# Reshaping a nanobody's interface with a bacterial acetyltransferase

Target, a bacterial acetyltransferase or one domain of it: MSSNPSPALPTVPVLETSRLLMRAFQATDFPALLAMCQEPDYYRYLTPGPLPGEEVWKLLLRSAGLWAVVGYGSWAIEEKATGQFIGSAGFLYLKRDLDPPLGEAPEMGWVLAPAAHGKGYATEAVAAAIAWGEVYFNHARTVCIINPENKASLRVAEKFGYREYARTTYHDGPIVLLERAGRAG

Starting nanobody: QVKLEESGGGSVQAGGSLRLSCAASGHIDGNSNMGWFRQVPGKEREGVARIFLSLGSTWYADSVRDRFTISQDNAKNTVYLQMNSLKLEDTAIYYCTLKPLTYRVLSSSAFVWGQGTQVTVSS

Structure prediction before any mutation:
């Protein structure tokens, strides 16, 4: 029996799919996350350009902070066959300065390294995250925000029942606000 | 720190069987993934089989599905890979791995790798 340990970090639930392991972010994910953030196909719809290392480190810390402070967050996605970090999926609560505001709804988000595109991995990861969220949020409404030119992400969102309810601008770029309706539990 | 000790490799004729063992020393968080990767010299390492220790759920690469079985003995902190119907293509160095799946503040959890054991399948 282990001794009385120091206070532990919140446990991030592990999700498994046929090809993916969805787990807590770890500091060793930083080199792969940094490399991903330098790819034009990654940042085209997310940031004005590649993120410097300090900003990528903050992004990694934010993922851990969401679980610790909010009680839910995003997962690091690992491809089982290679053991490599290939992206992230999960729920965010970021206090975005939006009009209309997102309110209290959890925000579903996902991003994959460009080398992982075209393999159905986004659908596979989002399916697992949504299945977890149905239980955790007791079937509550969730939202996502997507650049309207990001057709691939719009198709994934629509596949899981997200429907557009508004359009606006955010950080000088267009976004579509989508919602997945809640239901009585 | 966790150390992994592999055994059970060797030479076998095609169609034969081998059983690999991997014993972990030290404390193992049940929220850990153990398993096997293999590497043919000059090629990338590839995952063979993995097991999530707390739930016992397993994963297999398509190339070994239905021929290989991963299992655990929690009392001995040991995982086994039963390799049946071995093919020439299974010749590789097999590495036992452990991946703790929790956050760490100062260090990140990475794959812990064994030293590897050679499996050679001959005609």
């Amino acid at each position: 029996m282990s001794s009385n340990p120091s206070p532990a970090l919140p446990t991030v639930p592990v999700l498994e799919t046929s090809r993916l392991l969805m787990r807590a972010f770890q500091a060793t994910d930083f080199p792969a996350l940094l490399a991903m953030c330098q790819e034009p196909d990654y940042y085209r719809y997310l940031t004005p350009g590649p993120l410097p290392g300090e900003e990528v480190w903050k992004l990694l810390l934010r993922s851990a902070g969401l679980w610790a402070v909010v009680g839910y967050g995003s997962w690091a996605i690992e491809e089982k066959a290679t053991g490599q970090f290939i992206g992230s999926a999960g729920f965010l609560y970021l206090k975005r300065d939006l009009d209309p505001p997102l309110g209290e709804a959890p925000e579903m988000g996902w991003v994959l390294a460009p080398a992982a595109h075209g393999k159905g991995y986004a659908t596979e990861a989002v399916a697992a995250a949504i299945a977890w969220g149905e239980v955790y949020f007791n079937h509550a409404r969730t939202v996502c925000i997507i650049n309207p030119e990001n057709k691939a992400s719009l198709r994934v969102a629509e596949k899981f029942g997200y429907r557009e309810y508004a359009r606006t601008t955010y950080h000088d770029g267009p976004i579509v606000l989508l919602e997945r309706a809640g239901r009585a539990g | 720190q966790v150390k992994l000790e592999e055994s059970g490799g060797g030479s076998v004729q095609a169609g034969g069987s081998l059983r690999l063992s991997c014993a972990a020393s030290g404390h193992i968080d049940g929220n850990s993934n153990m398993g096997w990767f293999r590497q043919v010299p000059g090629k990338e390492r590839e995952g063979v089989a993995r097991i999530f220790l707390s739930l016992g759920s397993t994963w297999y690469a398509d190339s070994v599905r239905d021929r290989f079985t991963i299992s655990q003995d929690n009392a001995k902190n040991t995982v086994y890979l039963q390799m049946n119907s071995l093919k020439l293509e299974d010749t590789a160095i097999y590495y036992c791995t452990l991946k703790p799946l929790t956050y760490r503040v100062l260090s990140s959890s990475a794959f812990v790798w064994g030293q590897g054991t050679q499996v050679t399948v001959s005609s």

The site combined target loops with strand residues such as L21, R23 and E78. The binder's framework met target A81 to G83, its CDR2 loop reached target V14, E16, E78 and K80, and its CDR3 loop stretched from target E78 past Q26 to A64.

All structures and binding effects here were predicted from computer models, not measured. Numbering runs sequentially along each chain, without an antibody scheme. Each variant was made from and compared with the baseline, the best design up to that point.

## CDR3 along the target's V12 and Q26 loops

The first change was Y103->I, and relative to the starting design, predicted binding deteriorated. The binder's tyrosine had rested against target A24, F25 and A64, whereas the isoleucine variant could not be placed reliably. Isoleucine is hydrophobic too, but it may have lacked the ring's reach and flat face. Y103 was retained.

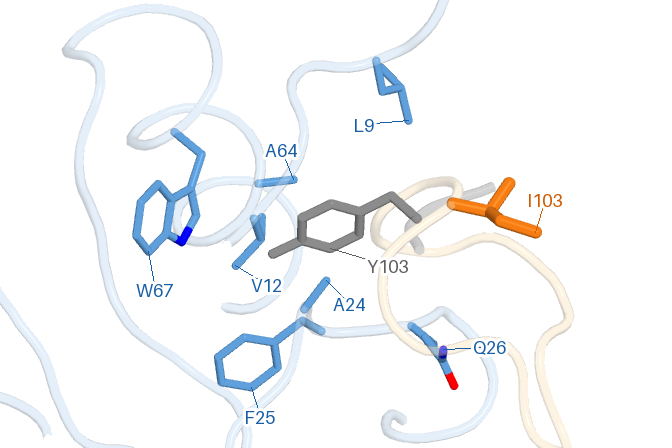
Y103->I laid onto the earlier pose near target A24, F25 and A64, with the old side chain gray, the new one orange and target residues blue. Dashes in these pictures mark polar contacts in a single prediction; the text goes by what most predictions agree on, which may be fewer bonds.

The modeled complex suggested that T102->Q + A110->G tightened binding, and this variant became the baseline. Binder Q102 kept the backbone hydrogen bond to target Q26, lay against target T11 and V12, and bonded to the V12 backbone. Binder G110 only brushed target Q26 and T28, much as alanine had brushed T28. Binder L101 also gained contact with target R23 and a backbone bond to target A24. Neither change could be credited alone.

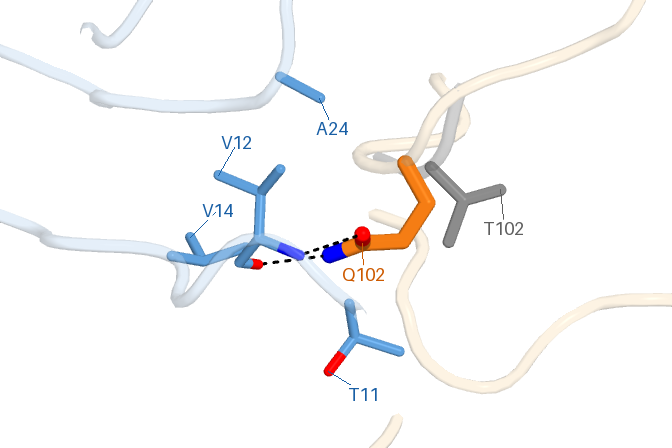
T102->Q beside target T11, V12, V14 and A24.

Introduced into that baseline, S108->G + S109->G produced a predicted gain in binding, and both glycines were carried forward. Binder position 108 had no lasting target contact before or after. Position 109 went from grazing target T28 to hydrogen bonding with it through the backbone, although binder K99 lost its salt bridge to target E78. Glycine permits unusual backbone angles, which may have let the loop settle closer.

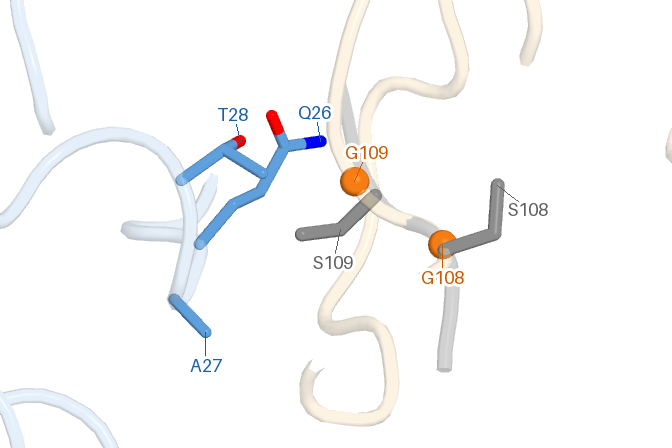
S108->G + S109->G near target Q26, A27 and T28.

## Aromatic contacts and their neighbors in CDR2 and CDR3

After W59->K, the binder was expected to bind far more loosely, so the baseline stood. The tryptophan had covered target K80 and A81 and hydrogen bonded to the backbone of target S18. With lysine, no dependable binding arrangement emerged. Losing a broad ring and bringing a positive charge near target K80 were both plausible causes.

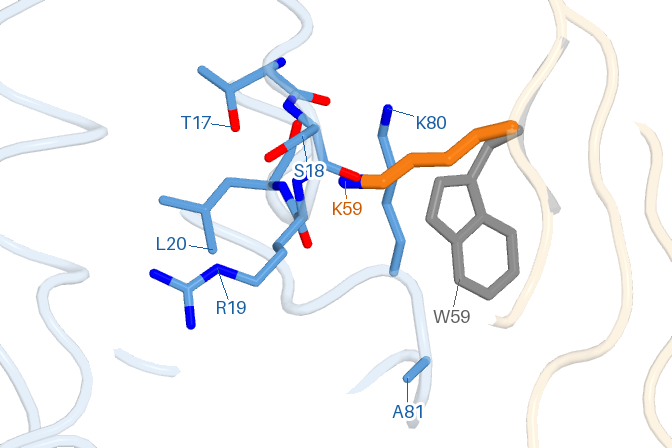
W59->K laid onto the earlier pose, near target S18, K80 and A81.

Variant Y103->F + F111->I was predicted to be strongly affinity-lowering and was dropped. Binder F103 still occupied the patch around target V12, A24, F25 and A64, but I111 lost the hold that F111 had on target E78 and G83. The salt bridge to target E78 passed from binder R50 to K99, and binder F52 left target E16. These losses cast suspicion on position 111, although the missing tyrosine hydroxyl could also have mattered.

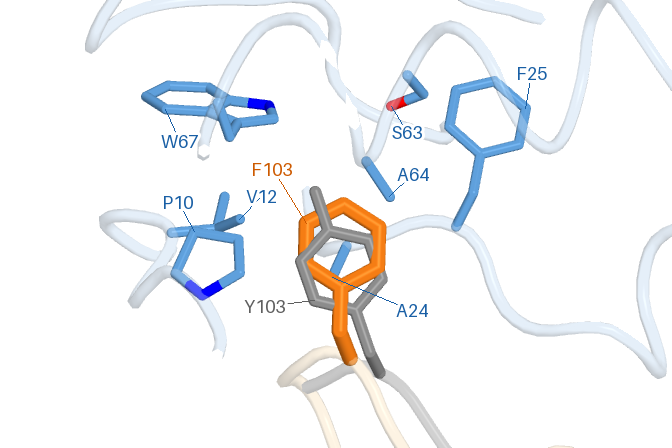
Y103->F among target V12, A24, F25, A64 and W67.

When Q102->M + L106->E was modeled, the complex was greatly destabilized, and neither change was kept. Binder Q102 had bonded to the backbone of target V12, and binder L106 had leaned on target W57. Methionine removed an amide, while glutamate put a charge where a nonpolar contact had been. The variant's placement was too uncertain to show which did the damage.

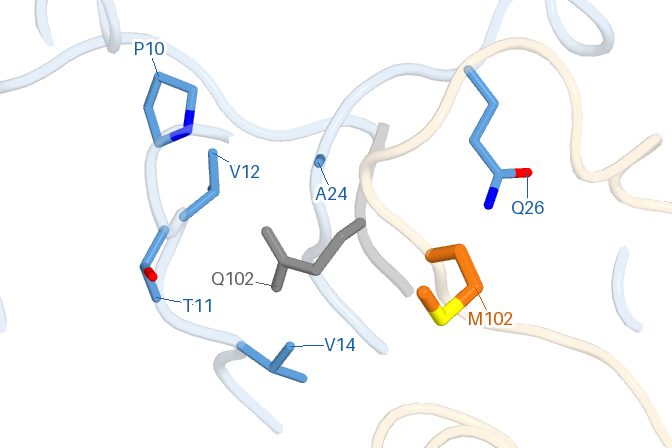
Q102->M near target T11, V12, A24 and Q26.

## Around target R23 and the adjoining nonpolar surface

Next came K99->R, and predicted binding improved over the baseline. Like lysine, the binder's arginine lay against target R23, despite their shared positive charge, and hydrogen bonded to target Q26. It also restored the salt bridge to target E78, while binder G110 gained a backbone bond to target Q26. Arginine's longer, forked side chain probably spanned both partners more easily. R99 joined the baseline.

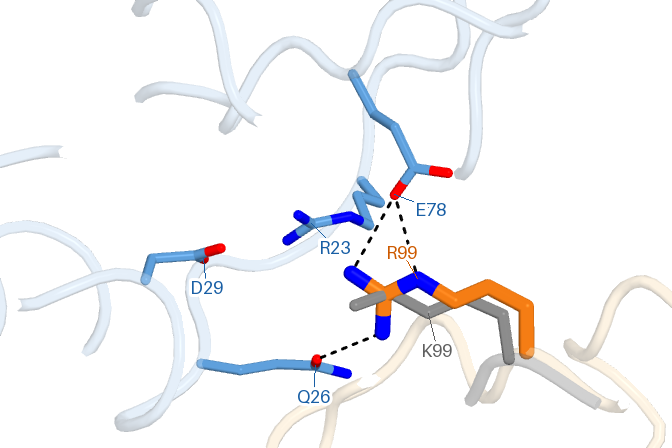
K99->R among target R23, Q26, D29 and E78.

Modeling suggested that L101->Y + Y103->H loosened binding sharply, leaving the baseline in place. Binder L101 had nestled among target V14, L21 and R23, and binder Y103 against target L9, V12, A24 and A64. No convincing complex formed with the replacements. Tyrosine may have been too bulky for the first site, or histidine too polar for the second.

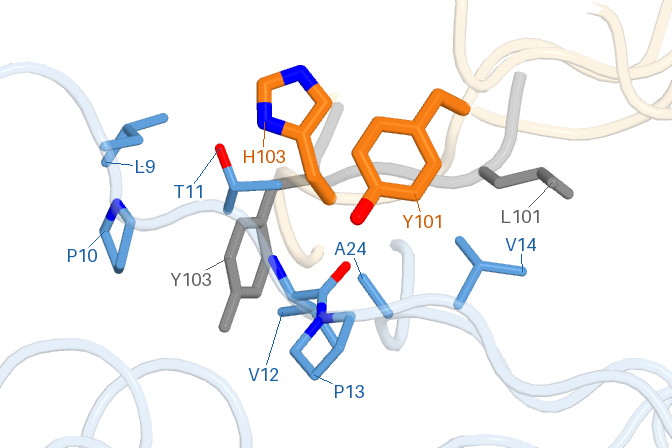
L101->Y + Y103->H laid onto the earlier pose, near target L9, V12, V14 and A24.

Made in the same baseline, Q102->G + Y103->S produced a loss in computed binding and was set aside. Binder G102 had no persistent contact, and S103 traded the ring's nonpolar contacts for a backbone bond to target V12. The loop seemed to rearrange: binder V105 moved onto target A64 and W67, binder L106 bonded to the backbone of target F25, and binder R99 and L101 no longer pressed against target R23. The new contacts apparently did not repay the losses.

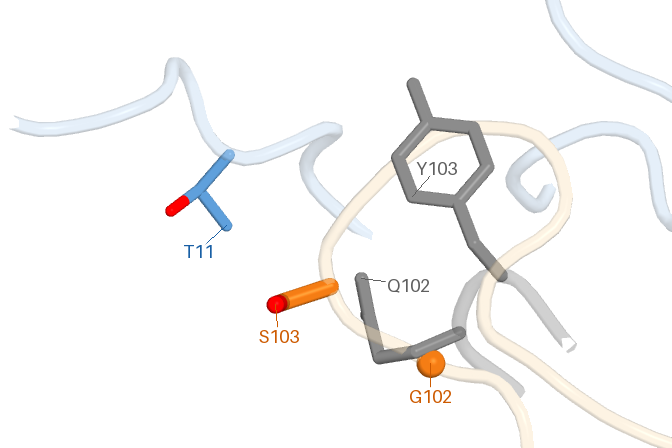
Q102->G + Y103->S near target T11, with the old binder laid onto the new pose.

## The base of CDR3 and the surface around target E78

After F111->L, the binder was predicted to hold the target far more weakly, so F111 stayed. Its ring had lain over target E78 and G83, and the leucine variant found no well-defined position. A glycine leaves the target's backbone exposed, and a flat ring probably covered that surface better than a branched chain. This also fitted the earlier loss of contact with isoleucine.

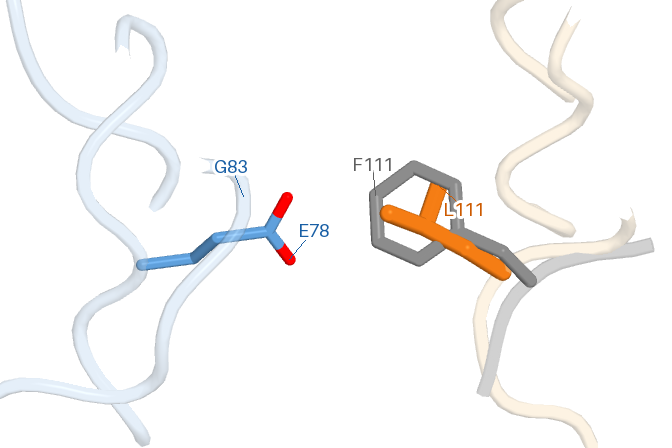
F111->L beside target E78 and G83.

Variant G109->H was computed to be roughly affinity-preserving and was not adopted. In this baseline, binder G109 only skimmed target Q26 and T28, and histidine likewise skimmed T28. Binder Y103 gained a hydrogen bond to the backbone of target P10, while binder G110 lost its bonds to target Q26 and T28. These shifts may have offset each other.

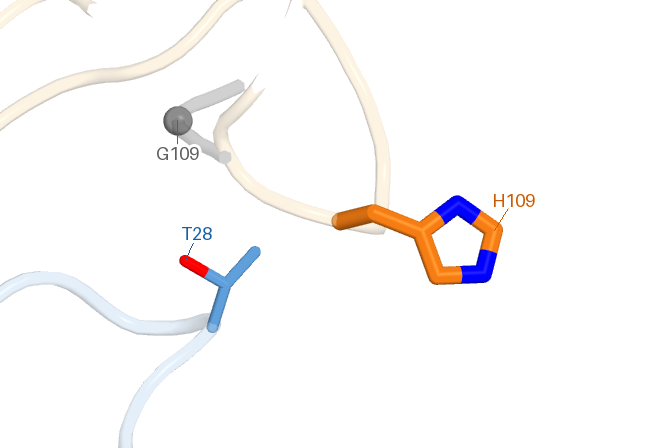
G109->H near target T28, with the old binder laid onto the new pose.

When R50->W + F111->S was modeled, the complex was severely destabilized, and the baseline was retained. Binder R50 had formed a salt bridge with target E78 and a hydrogen bond to the backbone of target K80. Tryptophan could not supply that charge, and serine offered little to replace the ring over target E78 and G83. Either loss might explain why the variant had no reliable placement.

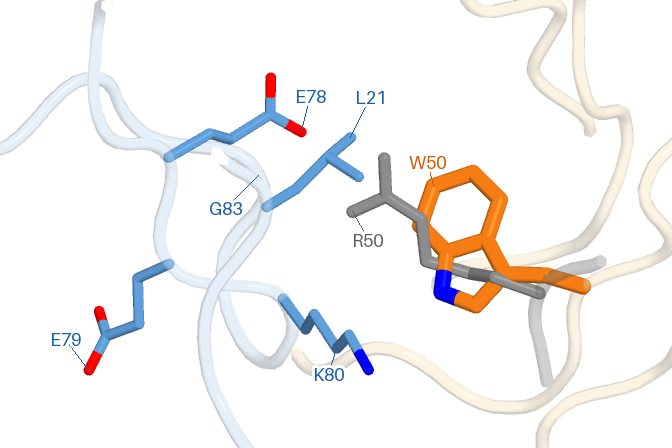
R50->W near target L21, E78, K80 and G83.

## CDR3 and CDR1 beside target V14

With L101->I, predicted binding fell far below the baseline, so leucine remained. Binder L101 had fitted against target V14, L21 and R23 while its backbone bonded to target A24. Isoleucine gave no trustworthy complex, despite being the same size. Its branch sits closer to the backbone, suggesting that this site depended on shape as well as hydrophobicity.

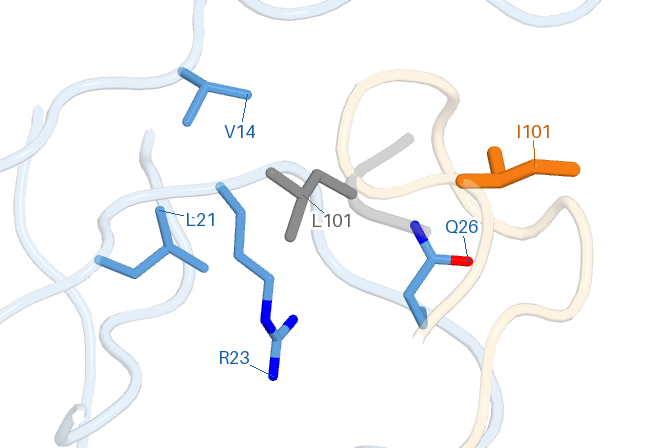
L101->I among target V14, L21, R23 and Q26.

The model indicated that N31->L, in CDR1, greatly loosened binding, and the change was discarded. The binder's asparagine had made only glancing contact with target T11 and V14, yet the leucine variant could not be positioned with confidence. The contacts did not explain so large a loss.

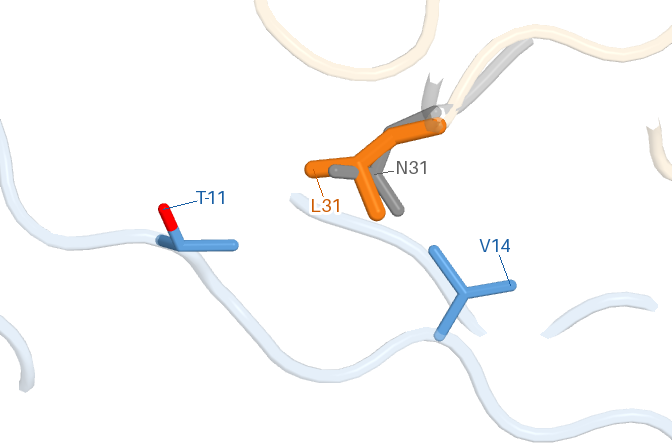
N31->L laid onto the earlier pose, near target T11 and V14.

## CDR3 around target Q26

Placed in the baseline, G110->Y produced a large loss in predicted binding, so glycine was kept. The backbone of binder G110 had hydrogen bonded to target Q26 and T28, whereas the tyrosine variant's binding geometry was unresolved. So close an approach may have left no room for a ring.

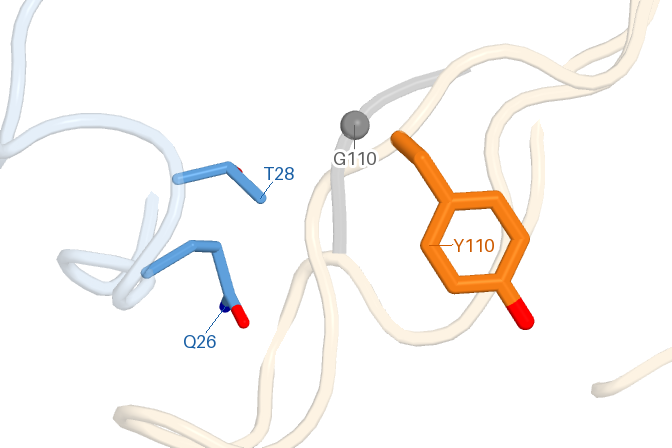
G110->Y beside target Q26 and T28.

After Q102->G alone, the binder was expected to bind tighter, and this became the baseline. Glycine gave up the contacts with target T11 and V12 but kept the backbone bond to target Q26. Binder Y103 gained a hydrogen bond to the backbone of target P10, and binder V105 settled against target Q26, although binder L101 and G110 lost their backbone bonds to the target. Added flexibility may have let the loop seat better. Since Q102->G + Y103->S had fared worse from the same baseline, that loss pointed to the serine.

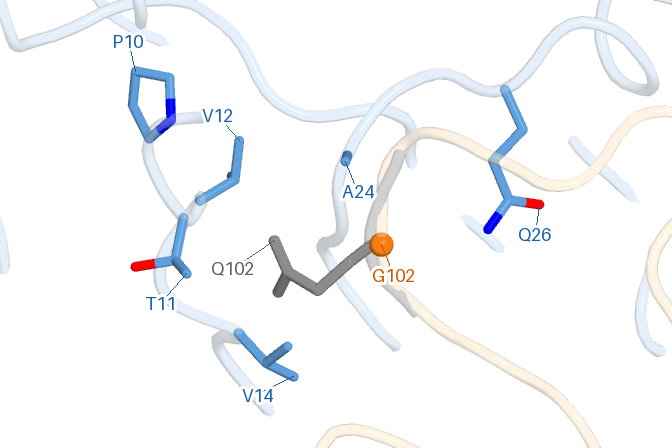
Q102->G near target P10, T11, V12 and Q26.

Variant V105->T was predicted to be affinity-lowering and was not kept. Threonine resembles valine in shape but has a hydroxyl in place of a methyl group. It lost valine's contact with target Q26, and binder Y103 lost its bond to target P10, though binder F111 regained contact with target E78. Valine's nonpolar surface may have helped steady the loop.

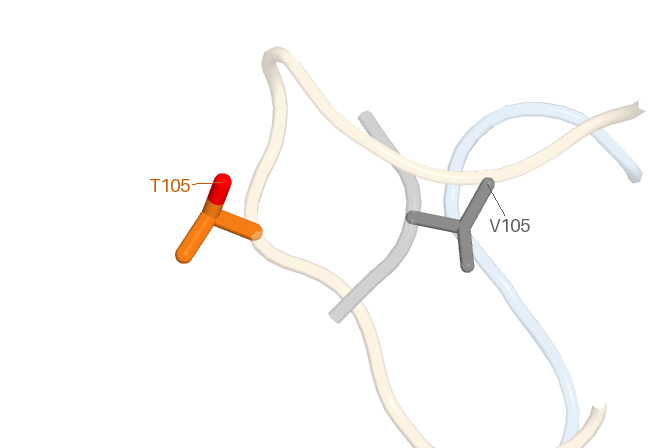
V105->T, with the old binder laid onto the new pose.

## The interface as a whole

The best design carried K99->R + T102->G + S108->G + S109->G + A110->G. It was predicted to bind far better than the starting nanobody, and its interface was modeled with confidence.

Final sequence: QVKLEESGGGSVQAGGSLRLSCAASGHIDGNSNMGWFRQVPGKEREGVARIFLSLGSTWYADSVRDRFTISQDNAKNTVYLQMNSLKLEDTAIYYCTLRPLGYRVLSGGGFVWGQGTQVTVSS

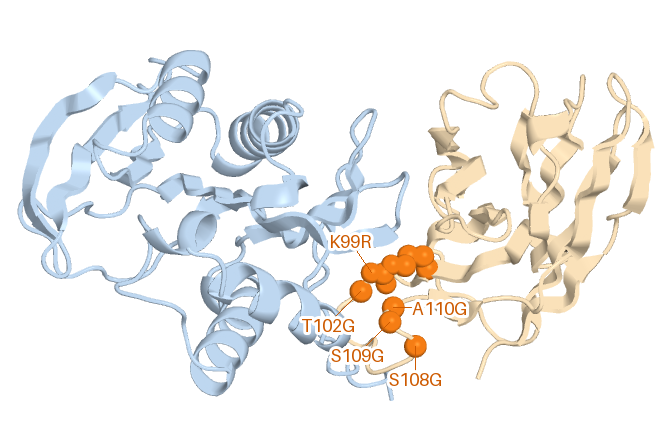
The whole final complex, with the target pale blue, the binder pale orange and side chains that differ from the start as orange spheres.

The predictions favored a binder with closely fitted nonpolar anchors: tryptophan at 59 over target K80 and A81, leucine at 101 against target V14, L21 and R23, tyrosine at 103 on target L9, V12, A24 and A64, and phenylalanine at 111 over target G83. Arginines at binder positions 50 and 99 paired with target E78, and valine suited position 105 beside target Q26. Binder F37, G47, F52, S57 and P100 also made contacts but were never varied.

Between the anchors, the models favored glycine at binder position 102. They also favored designs with glycines at 108 to 110, although these arrived in paired changes and 109 tolerated histidine. They disfavored replacing the binder's aromatic anchors with branched, small or charged residues, as well as isoleucine at 101, threonine at 105, a bulky ring at 110 and leucine at 31. On this target, even a chemically conservative change at an anchor could carry a large predicted cost.